The target was an ArnR1-like protein containing a winged helix-turn-helix domain, and the binder was an antibody Fv.

Target sequence, possibly a single domain: MVLVKHYRSRIRIYFEILETIRLEGRAPPTHILYRANLSHERLQRYLAELKQVGAIEELVEDGRRWYRLTAKGANLLAALRRVIEFMEALGLPC

Starting Fv: VH: EVQLVESGGGLVQPGGSLRLSCAASGFTFSDYAYHWVRQSPGKGLEWVARILVRPSETRYADSVKGRFTISADTSKNTAYLQMNSLRAEDTAIYYCSRPDKKSGSTIDYWGQGTLVTVSS VL: DIQMTQSPILLSASVGDRVTITCRASQDDEAEVAWYQQRTNGSPRLLIYSNDKLQSGVPSRFSGSRSGTDFTLTISSLQPEDIADYYCQQTDDFPWTFGAGTKVEIK

Predicted starting complex, target first:
């Protein structure tokens, strides 16, 4: 077992973004930014990736942006959660 | 104009308690996350705690878990740090800080700081 | 915790000199660093975010860059008001961690 301090994995970041959206039903980008601890530029890249693959969709309401999970996004989140829980139970970094 | 004003620092004996306040003005309080960062000659700058206001979520540095509690009162536009079981190594200037929405995970505004001294 | 190794600890230079301060972090192609200035008796002030983006109101003589695992803050022409301590910060995960600082002084 290796106990090395390092940056979060991309898997962990995708999980934190999708989990924020799940918890709120739909989430504004500022909530995602602060909860996932991302810069604006990193957030925009991750959101674009998740939109591209169809895991999230963007809603515009009264000039404000919101994000919600698609069915594919909910499935991705469930898979990421299981991987992360497994890694944590084994004491492996993620 | 954006303001964060810390208060509540002082001299306290080991094992004692203090509550720090961070009064915010000039912006919508619930739009931001709030952090406490402390600075001491021995350890330099050290992140202490974070609160998300809505939905509420907290995180703590390992060195303060179980002893410190971060909270917020949206009706008063104020974040708090309740510090219990204080130790000499908690002696520092405590800054309230707010990351900017554009810079994300970096602190664009720091308060003036409040000194906490833990000494016999 | 993600460690930030900052160098030099002390930097003496003349007015007008080009000054470079370095932080080294673990390898990560998404790594981002912020830089702060702290004058005597003052609070930290953000200079650079996201490696190379200049904060509003910061003089253009300040710049940031990244080469591999090395993150640098550069002052193109040191001014007397730039006497301060400088800190880098890693911005990826909690706990946020800071470099040990660089004191800049005029010789």
């Amino acid at each position: 077992m290796v106990l090395v301090k390092h940056y979060r994995s991309r898997i962990r970041i995708y999980f934190e973004i999708l989990e924020t959206i799940r918890l709120e039903g739909r989430a504004p980008p500022t909530h995602i930014l602060y909860r996932a601890n991302l810069s604006h530029e990193r957030l925009q890249r991750y959101l674009a990736e998740l939109k591209q693959v169809g895991a999230i969709e963007e809603l515009v309401e009264d000039g404000r942006r919101w994000y919600r999970l698609t069915a594919k996004g909910a499935n991705l989140l469930a898979a990421l959660r299981r991987v992360i829980e497994f890694m944590e139970a084994l004491g492996l970094p993620c | 104009e954006v303001q964060l004003v810390e208060s509540g620092g002082g001299l306290v004996q080991p094992g004692g308690s203090l509550r720090l306040s961070c009064a915010a003005s000039g912006f919508t309080f619930s739009d931001y996350a709030y952090h406490w960062v402390r600075q001491s000659p021995g350890k330099g700058l050290e992140w202490v705690a974070r609160i998300l206001v809505r939905p509420s979520e907290t995180r703590y540095a390992d060195s303060v878990k179980g002893r410190f509690t971060i909270s917020a009162d949206t009706s008063k536009n104020t974040a708090y740090l309740q510090m219990n079981s204080l130790r000499a190594e908690d002696t520092a200037i405590y800054y309230c800080s707010r990351p900017d929405k554009k810079s994300g995970s970096t602190i664009d505004y720091w308060g003036q700081g409040t000194l906490v001294t833990v000494s016999s | 915790d993600i460690q930030m190794t900052q160098s030099p600890i002390l930097l003496s230079a003349s007015v007008g000199d080009r000054v470079t301060i370095t932080c080294r972090a673990s390898q990560d192609d998404e790594a981002e660093v912020a830089w702060y200035q702290q004058r005597t008796n003052g609070s930290p002030r953000l200079l650079i975010y996201s490696n190379d983006k200049l904060q509003s109101g910061v003089p253009s003589r300040f710049s940031g860059s990244r080469s591999g695992t090395d993150f640098t803050l550069t002052i193109s022409s040191l001014q007397p008001e730039d006497i301060a301590d400088y800190y880098c910060q890693q911005t990826d995960d909690f706990p946020w961690t800071f470099g040990a600082g660089t004191k800049v002084e005029i010789k």

The site included a loop bearing Tyr7 and Arg8, a helical stretch from Thr30 to Arg35, the Asn37–Ser39 loop and the helix beginning at His40. Antibody residues are prefixed H: (heavy) or L: (light) and numbered sequentially along each chain; unprefixed residues belong to the target. All structures and effects were computed, not measured experimentally. Each design was made from and compared with the working design, the best up to that point.

## Design 1

L:Glu32Gln neutralized a CDR-L1 residue that hydrogen-bonded to Ser39 and lay against Arg42. It was predicted to impair binding, and the complex could not be modelled reliably. The negative charge probably mattered beside Arg42.

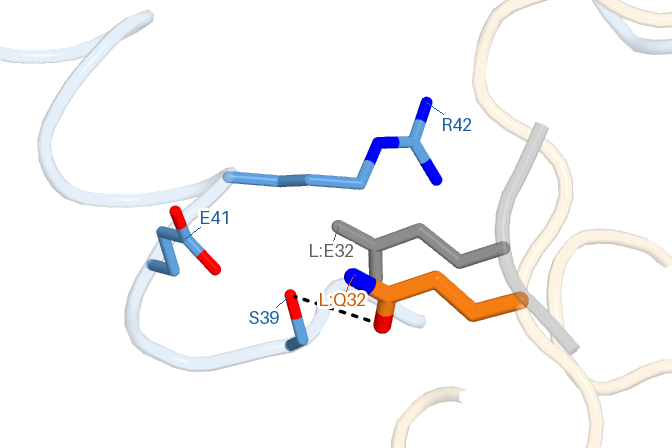
L:Glu32Gln near Ser39, Glu41 and Arg42, with the old side chain gray, the new one orange and target residues blue. These views use one predicted model apiece and draw its polar contacts as dashes; the text counts only contacts that most of the models share.

## Design 2

H:Lys101Phe replaced a CDR-H3 lysine touching Thr30, while L:Thr91Asn changed a residue whose backbone bonded to Asn37. Predicted affinity increased, and both were carried forward. The phenylalanine contacted Pro29, Thr30, Leu33, His40 and Leu43, and its backbone bonded to Tyr34; L:Asn91 kept the Asn37 bond. The ring plausibly suited this partly nonpolar patch, although neither mutation was tested alone.

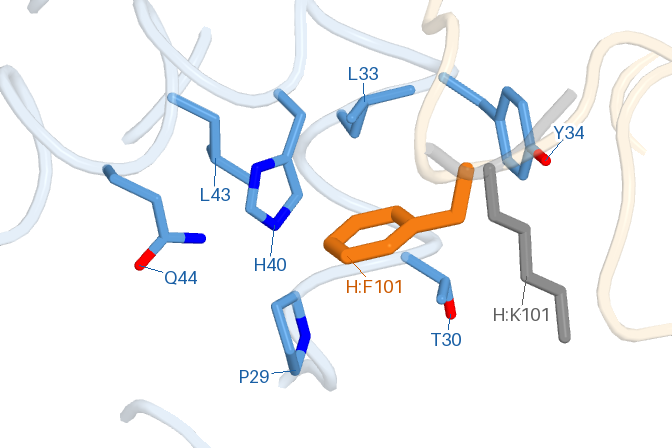
H:Lys101Phe among Pro29, Thr30, Leu33, His40 and Leu43.

## Design 3

L:Lys53Ser and L:Asp92Leu replaced residues forming salt bridges, the first with Glu41 and the second with Arg8 and Arg42. The calculation disfavored the pair. The serine had no persistent contact, and the leucine leaned on Tyr7 and Arg42. Lost charge pairing at either position could have been responsible.

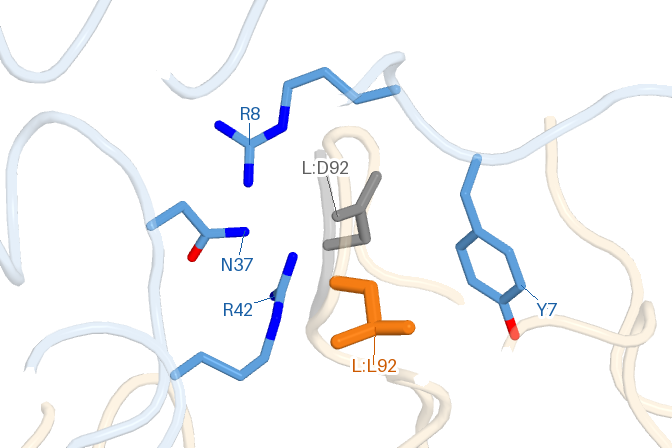
L:Asp92Leu beside Tyr7, Arg8 and Arg42.

## Design 4

H:Leu52Ile altered a contact with Tyr34 and Arg35, and H:Phe101Gly removed the ring from the patch around Thr30. This design was inferior by the score. The isoleucine retained only Arg35 and the glycine merely grazed Leu33 and Tyr34, suggesting that too little surface was buried.

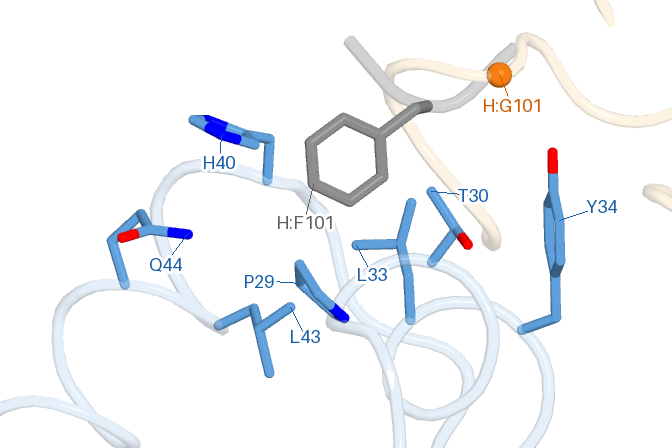
H:Phe101Gly near Thr30, Leu33, Tyr34 and His40.

## Design 5

H:Arg50Lys changed a hydrogen-bond donor to the Tyr34 backbone, and L:Ala31Thr changed a residue touching Tyr7. Predicted affinity decreased. The lysine preserved the bond and the threonine added one to Tyr7, but the H:Glu57 salt bridge with Arg35 disappeared, a possible cause.

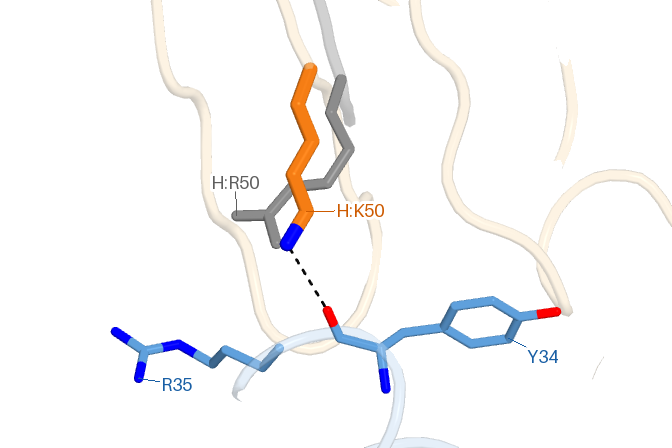
H:Arg50Lys beside Tyr34 and Arg35.

## Design 6

H:Tyr32Phe and H:Ala33Tyr changed adjacent CDR-H1 residues, both resting against Tyr34. The calculation strongly disfavored them and yielded no dependable binding geometry. A large ring at H:33 may have crowded Tyr34, though the lost H:32 hydroxyl could also have mattered.

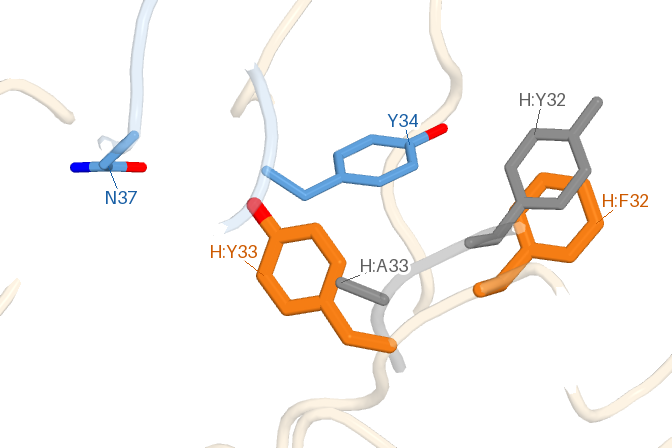
H:Ala33Tyr and H:Tyr32Phe near Tyr34 and Asn37.

## Design 7

H:Leu52Asn made the contact with Tyr34 and Arg35 polar, while H:Gly104Ser added a side chain where glycine skirted Leu33 and Leu38–His40. Predicted affinity fell sharply, and the Fv's placement became uncertain. Lost hydrophobic contact and crowding of CDR-H3 were both plausible explanations.

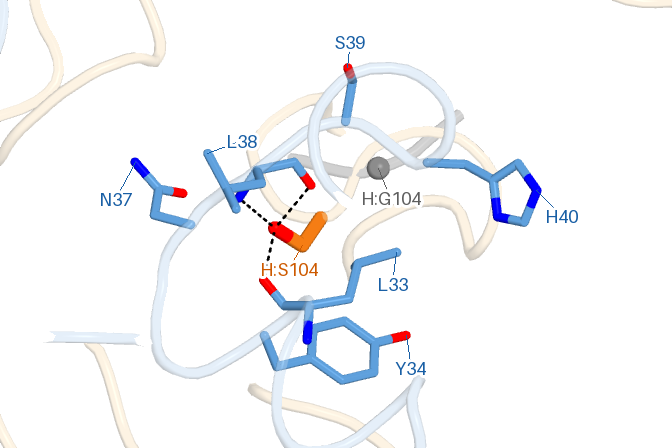
H:Gly104Ser near Leu33, Leu38, Ser39 and His40.

## Design 8

H:Ser103Val changed a residue without lasting target contact, and L:Trp96Tyr replaced a hydrogen-bond partner of Asn37. The pair was predicted to improve binding and entered the working design. The tyrosine both bonded to and nestled against Asn37, perhaps fitting better than the larger indole. The valine made no stable contact. Nearby, H:Ser105 traded its Asn37 hydrogen bond for one to the Leu33 backbone, and H:Ala33 lost touch with Tyr34.

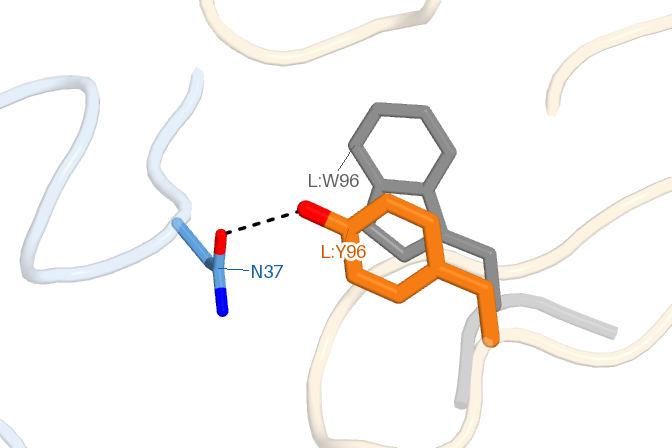
L:Trp96Tyr beside Asn37.

## Design 9

H:Ser105Val removed a hydroxyl bonded to the Leu33 and Leu38 backbones; L:Gln90Glu charged a residue at the fringe of Tyr7. The design was far inferior by the score. The valine contacted Leu33, Tyr34, Asn37 and Leu38 without hydrogen bonds, and the glutamate met Tyr7. Unsatisfied backbone groups or the added charge may have been costly.

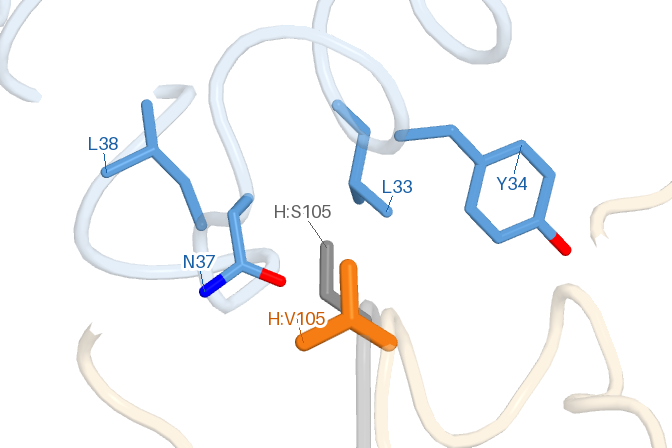
H:Ser105Val among Leu33, Tyr34, Asn37 and Leu38.

## Design 10

H:Pro55Tyr replaced a CDR-H2 proline touching Thr20, Glu24 and Arg35. L:Asp92Val replaced the aspartate that touched Tyr7 and paired with Arg8 and Arg42. The calculation favored this design, and both mutations were kept. The tyrosine hydrogen-bonded to Glu24 and lay along Arg35, while H:Arg54 gained a bond to His31. The valine contacted Tyr7 and made backbone bonds to Arg8 and Asn37. The CDR-H2 gains may have offset the lost salt bridges.

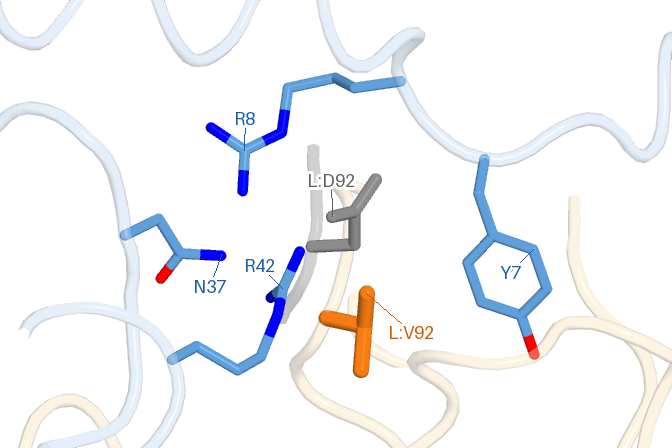
L:Asp92Val near Tyr7, Arg8, Asn37 and Arg42.

## Design 11

H:Leu52Met changed the contact with Tyr34 and Arg35, and L:Asp93Trp replaced an aspartate that touched Tyr7 and formed a salt bridge and hydrogen bond with Arg8. The pair was predicted to impair binding severely. The methionine kept both neighbors. The tryptophan touched Tyr7 and Arg8 without polar bonds, and several other Tyr7 contacts vanished, making it the likelier cause.

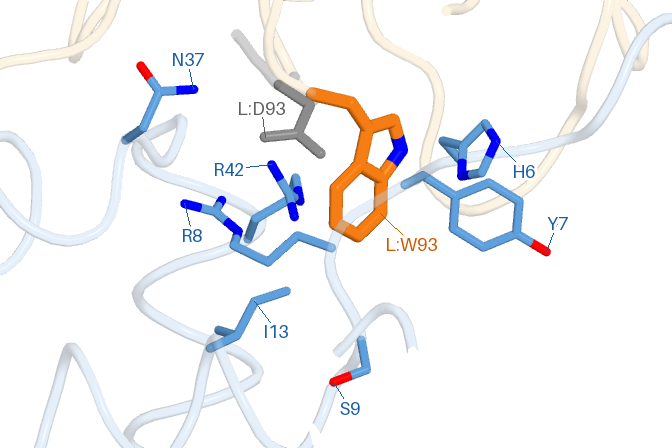
L:Asp93Trp beside Tyr7 and Arg8.

## Design 12

H:Ala33Pro changed an alanine that no longer held a target contact. Predicted affinity rose, and this became the working design. The proline met Tyr34 and H:Tyr55 reached Leu23, although H:Ser105 lost its Leu33 bond. The compact ring probably filled space beside Tyr34 and may have stiffened CDR-H1.

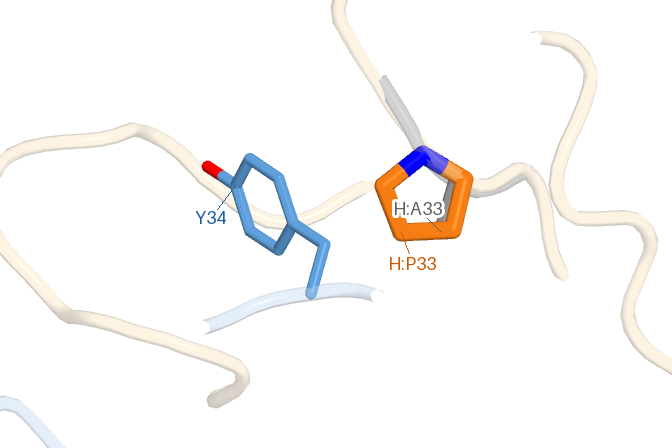
H:Ala33Pro beside Tyr34.

## Design 13

H:Arg54Tyr replaced the hydrogen-bond partner of His31, and H:Tyr55Trp enlarged the ring contacting Leu23, Glu24 and Arg35. The score was essentially unchanged, so neither was adopted. Both new rings touched His31, and the tryptophan kept the Glu24 bond and Arg35 contact. Aromatic contact possibly compensated for the lost His31 bond.

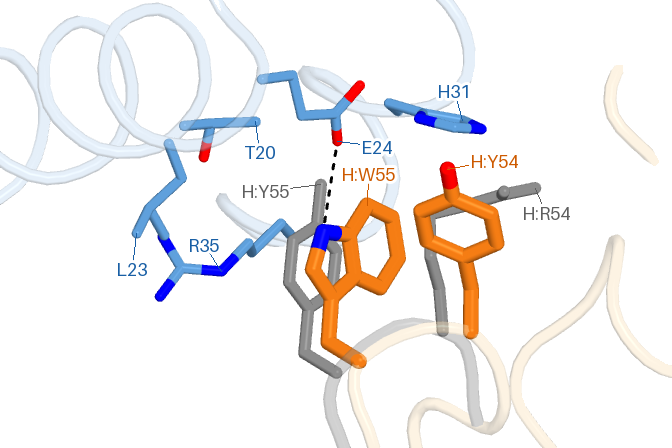
H:Tyr55Trp and H:Arg54Tyr near Leu23, Glu24, His31 and Arg35.

## Design 14

H:Pro99Leu changed a residue against Tyr34. L:Glu32Ile removed the glutamate that bonded to Ser39 and touched Arg42, but also lay near the like-charged Glu41. The calculation strongly disfavored the design and gave no trustworthy complex. As in design 1, losing the carboxylate probably hurt, and the leucine may also have disturbed CDR-H3.

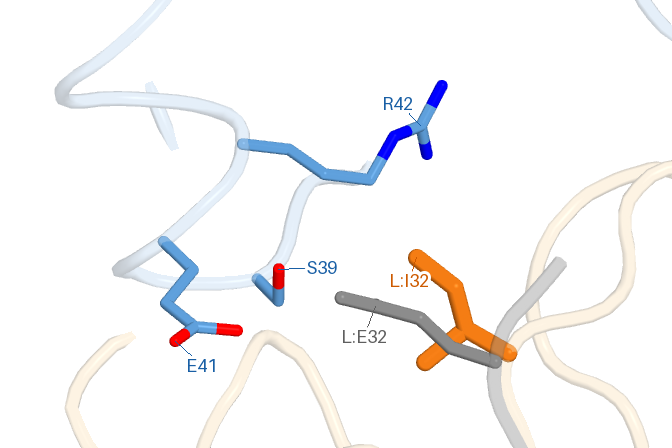
L:Glu32Ile, overlaid on the earlier design's pose, near Ser39, Glu41 and Arg42.

## Design 15

H:Phe101Tyr added a hydroxyl to the ring at Thr30, and L:Phe94Tyr did the same at Asn37. Predicted affinity stayed about level, and the working design was retained. Both rings kept their contacts, with H:Tyr101 also touching Leu33 and His40. Neither hydroxyl found a target partner, which may explain the neutral result.

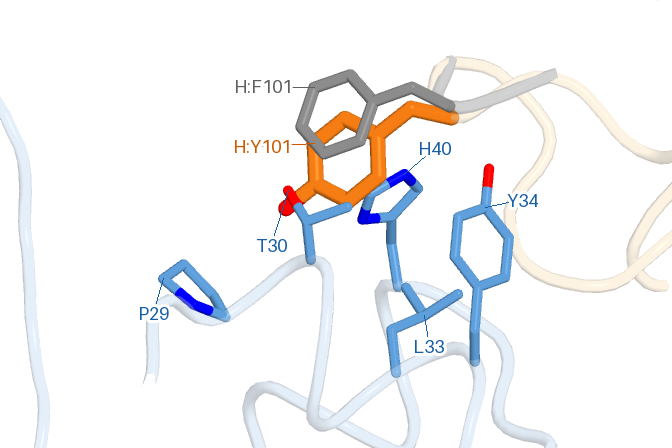
H:Phe101Tyr near Thr30, Leu33, Tyr34 and His40.

## Design 16

H:Arg54Asp reversed the charge of the residue bonded to His31, while H:Phe101Lys restored the original lysine in place of the ring at Thr30. The design was inferior by the score. The aspartate scarcely reached His31, and the lysine kept only a backbone bond to His40. Either loss could have accounted for the decline.

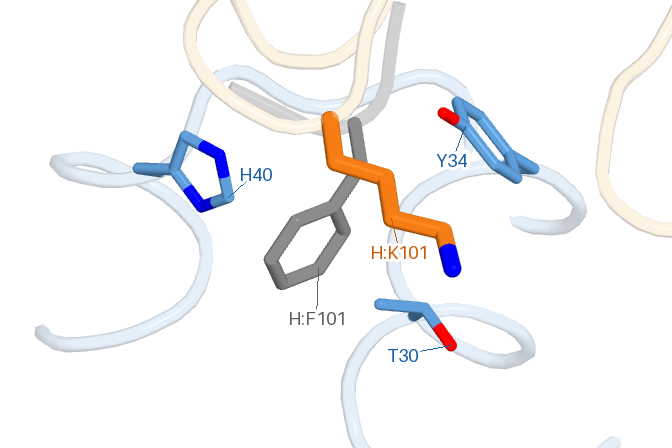
H:Phe101Lys near Thr30, Tyr34 and His40.

## Design 17

H:Ser105Gln lengthened a residue touching Asn37 and bonded to the Leu38 backbone. L:Val92Tyr enlarged one touching Tyr7, with backbone bonds to Arg8 and Asn37. Predicted affinity decreased markedly. The glutamine bonded to the Leu33 and Leu38 backbones, but the tyrosine kept only the Tyr7 contact, and the L:Asp93 salt bridge with Arg8 broke. Added bulk may have displaced CDR-L3.

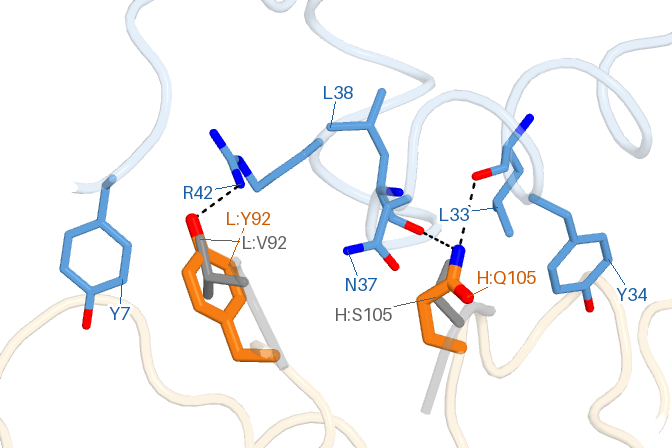
H:Ser105Gln and L:Val92Tyr near Tyr7, Leu33, Asn37 and Leu38.

## Design 18

H:Arg54Asp again replaced the partner of His31, now with L:Val92Asp restoring the original aspartate where valine touched Tyr7. The pair was predicted to impair binding. L:Asp92 recovered its salt bridges with Arg8 and Arg42, but H:Asp54 only brushed His31, and L:Asp93 lost its Tyr7 contact and its bond to the Arg8 backbone. These losses apparently outweighed the restored charge pairs.

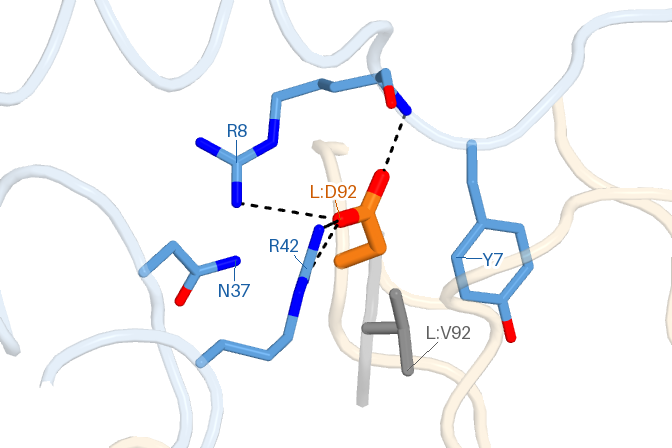
L:Val92Asp near Tyr7, Arg8, Asn37 and Arg42.

## Final design and target preferences

Design 12 was the best overall, far superior to the start by the score, with a confidently modelled interface. It carried H:Ala33Pro, H:Pro55Tyr, H:Lys101Phe, H:Ser103Val, L:Thr91Asn, L:Asp92Val and L:Trp96Tyr.

Final sequence: VH: EVQLVESGGGLVQPGGSLRLSCAASGFTFSDYPYHWVRQSPGKGLEWVARILVRYSETRYADSVKGRFTISADTSKNTAYLQMNSLRAEDTAIYYCSRPDFKVGSTIDYWGQGTLVTVSS VL: DIQMTQSPILLSASVGDRVTITCRASQDDEAEVAWYQQRTNGSPRLLIYSNDKLQSGVPSRFSGSRSGTDFTLTISSLQPEDIADYYCQQNVDFPYTFGAGTKVEIK

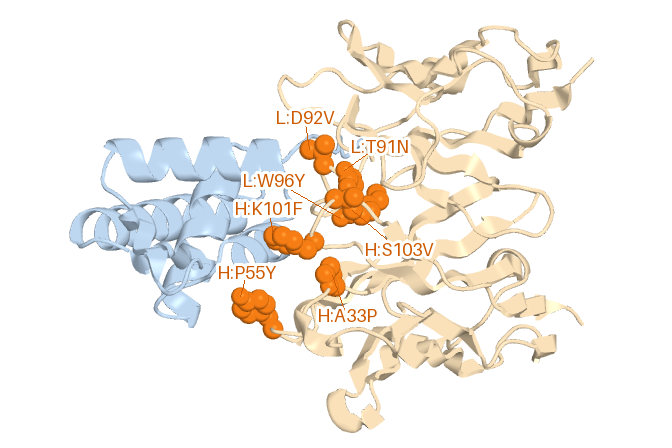
The final complex, with the target pale blue, the binder pale orange and side chains differing from the start as orange spheres.

Only H:Ala33Pro and L:Glu32Gln were tested alone, so most preferences remained inferences. Around Tyr34, the predictions favored close nonpolar contact from H:Tyr32, H:Pro33, H:Leu52 and H:Pro99. They favored an aromatic ring at H:101 over Thr30 and a hydrogen-bonding aromatic at H:55 between Glu24 and Arg35, with arginine or tyrosine at H:54 beside His31. The Asn37 loop was best matched by a small polar H:Ser105 and by L:Tyr96.

On the light chain, the favored arrangement placed a compact L:Val92 against Tyr7, acidic L:Glu30, L:Glu32 and L:Asp93 toward the target's arginines, and L:Lys53 opposite Glu41. The calculation disfavored designs that removed the L:32 or L:93 carboxylate, put aspartate at H:54, replaced H:Leu52, gave up the H:101 ring, or introduced large side chains at H:33, H:105 or L:92.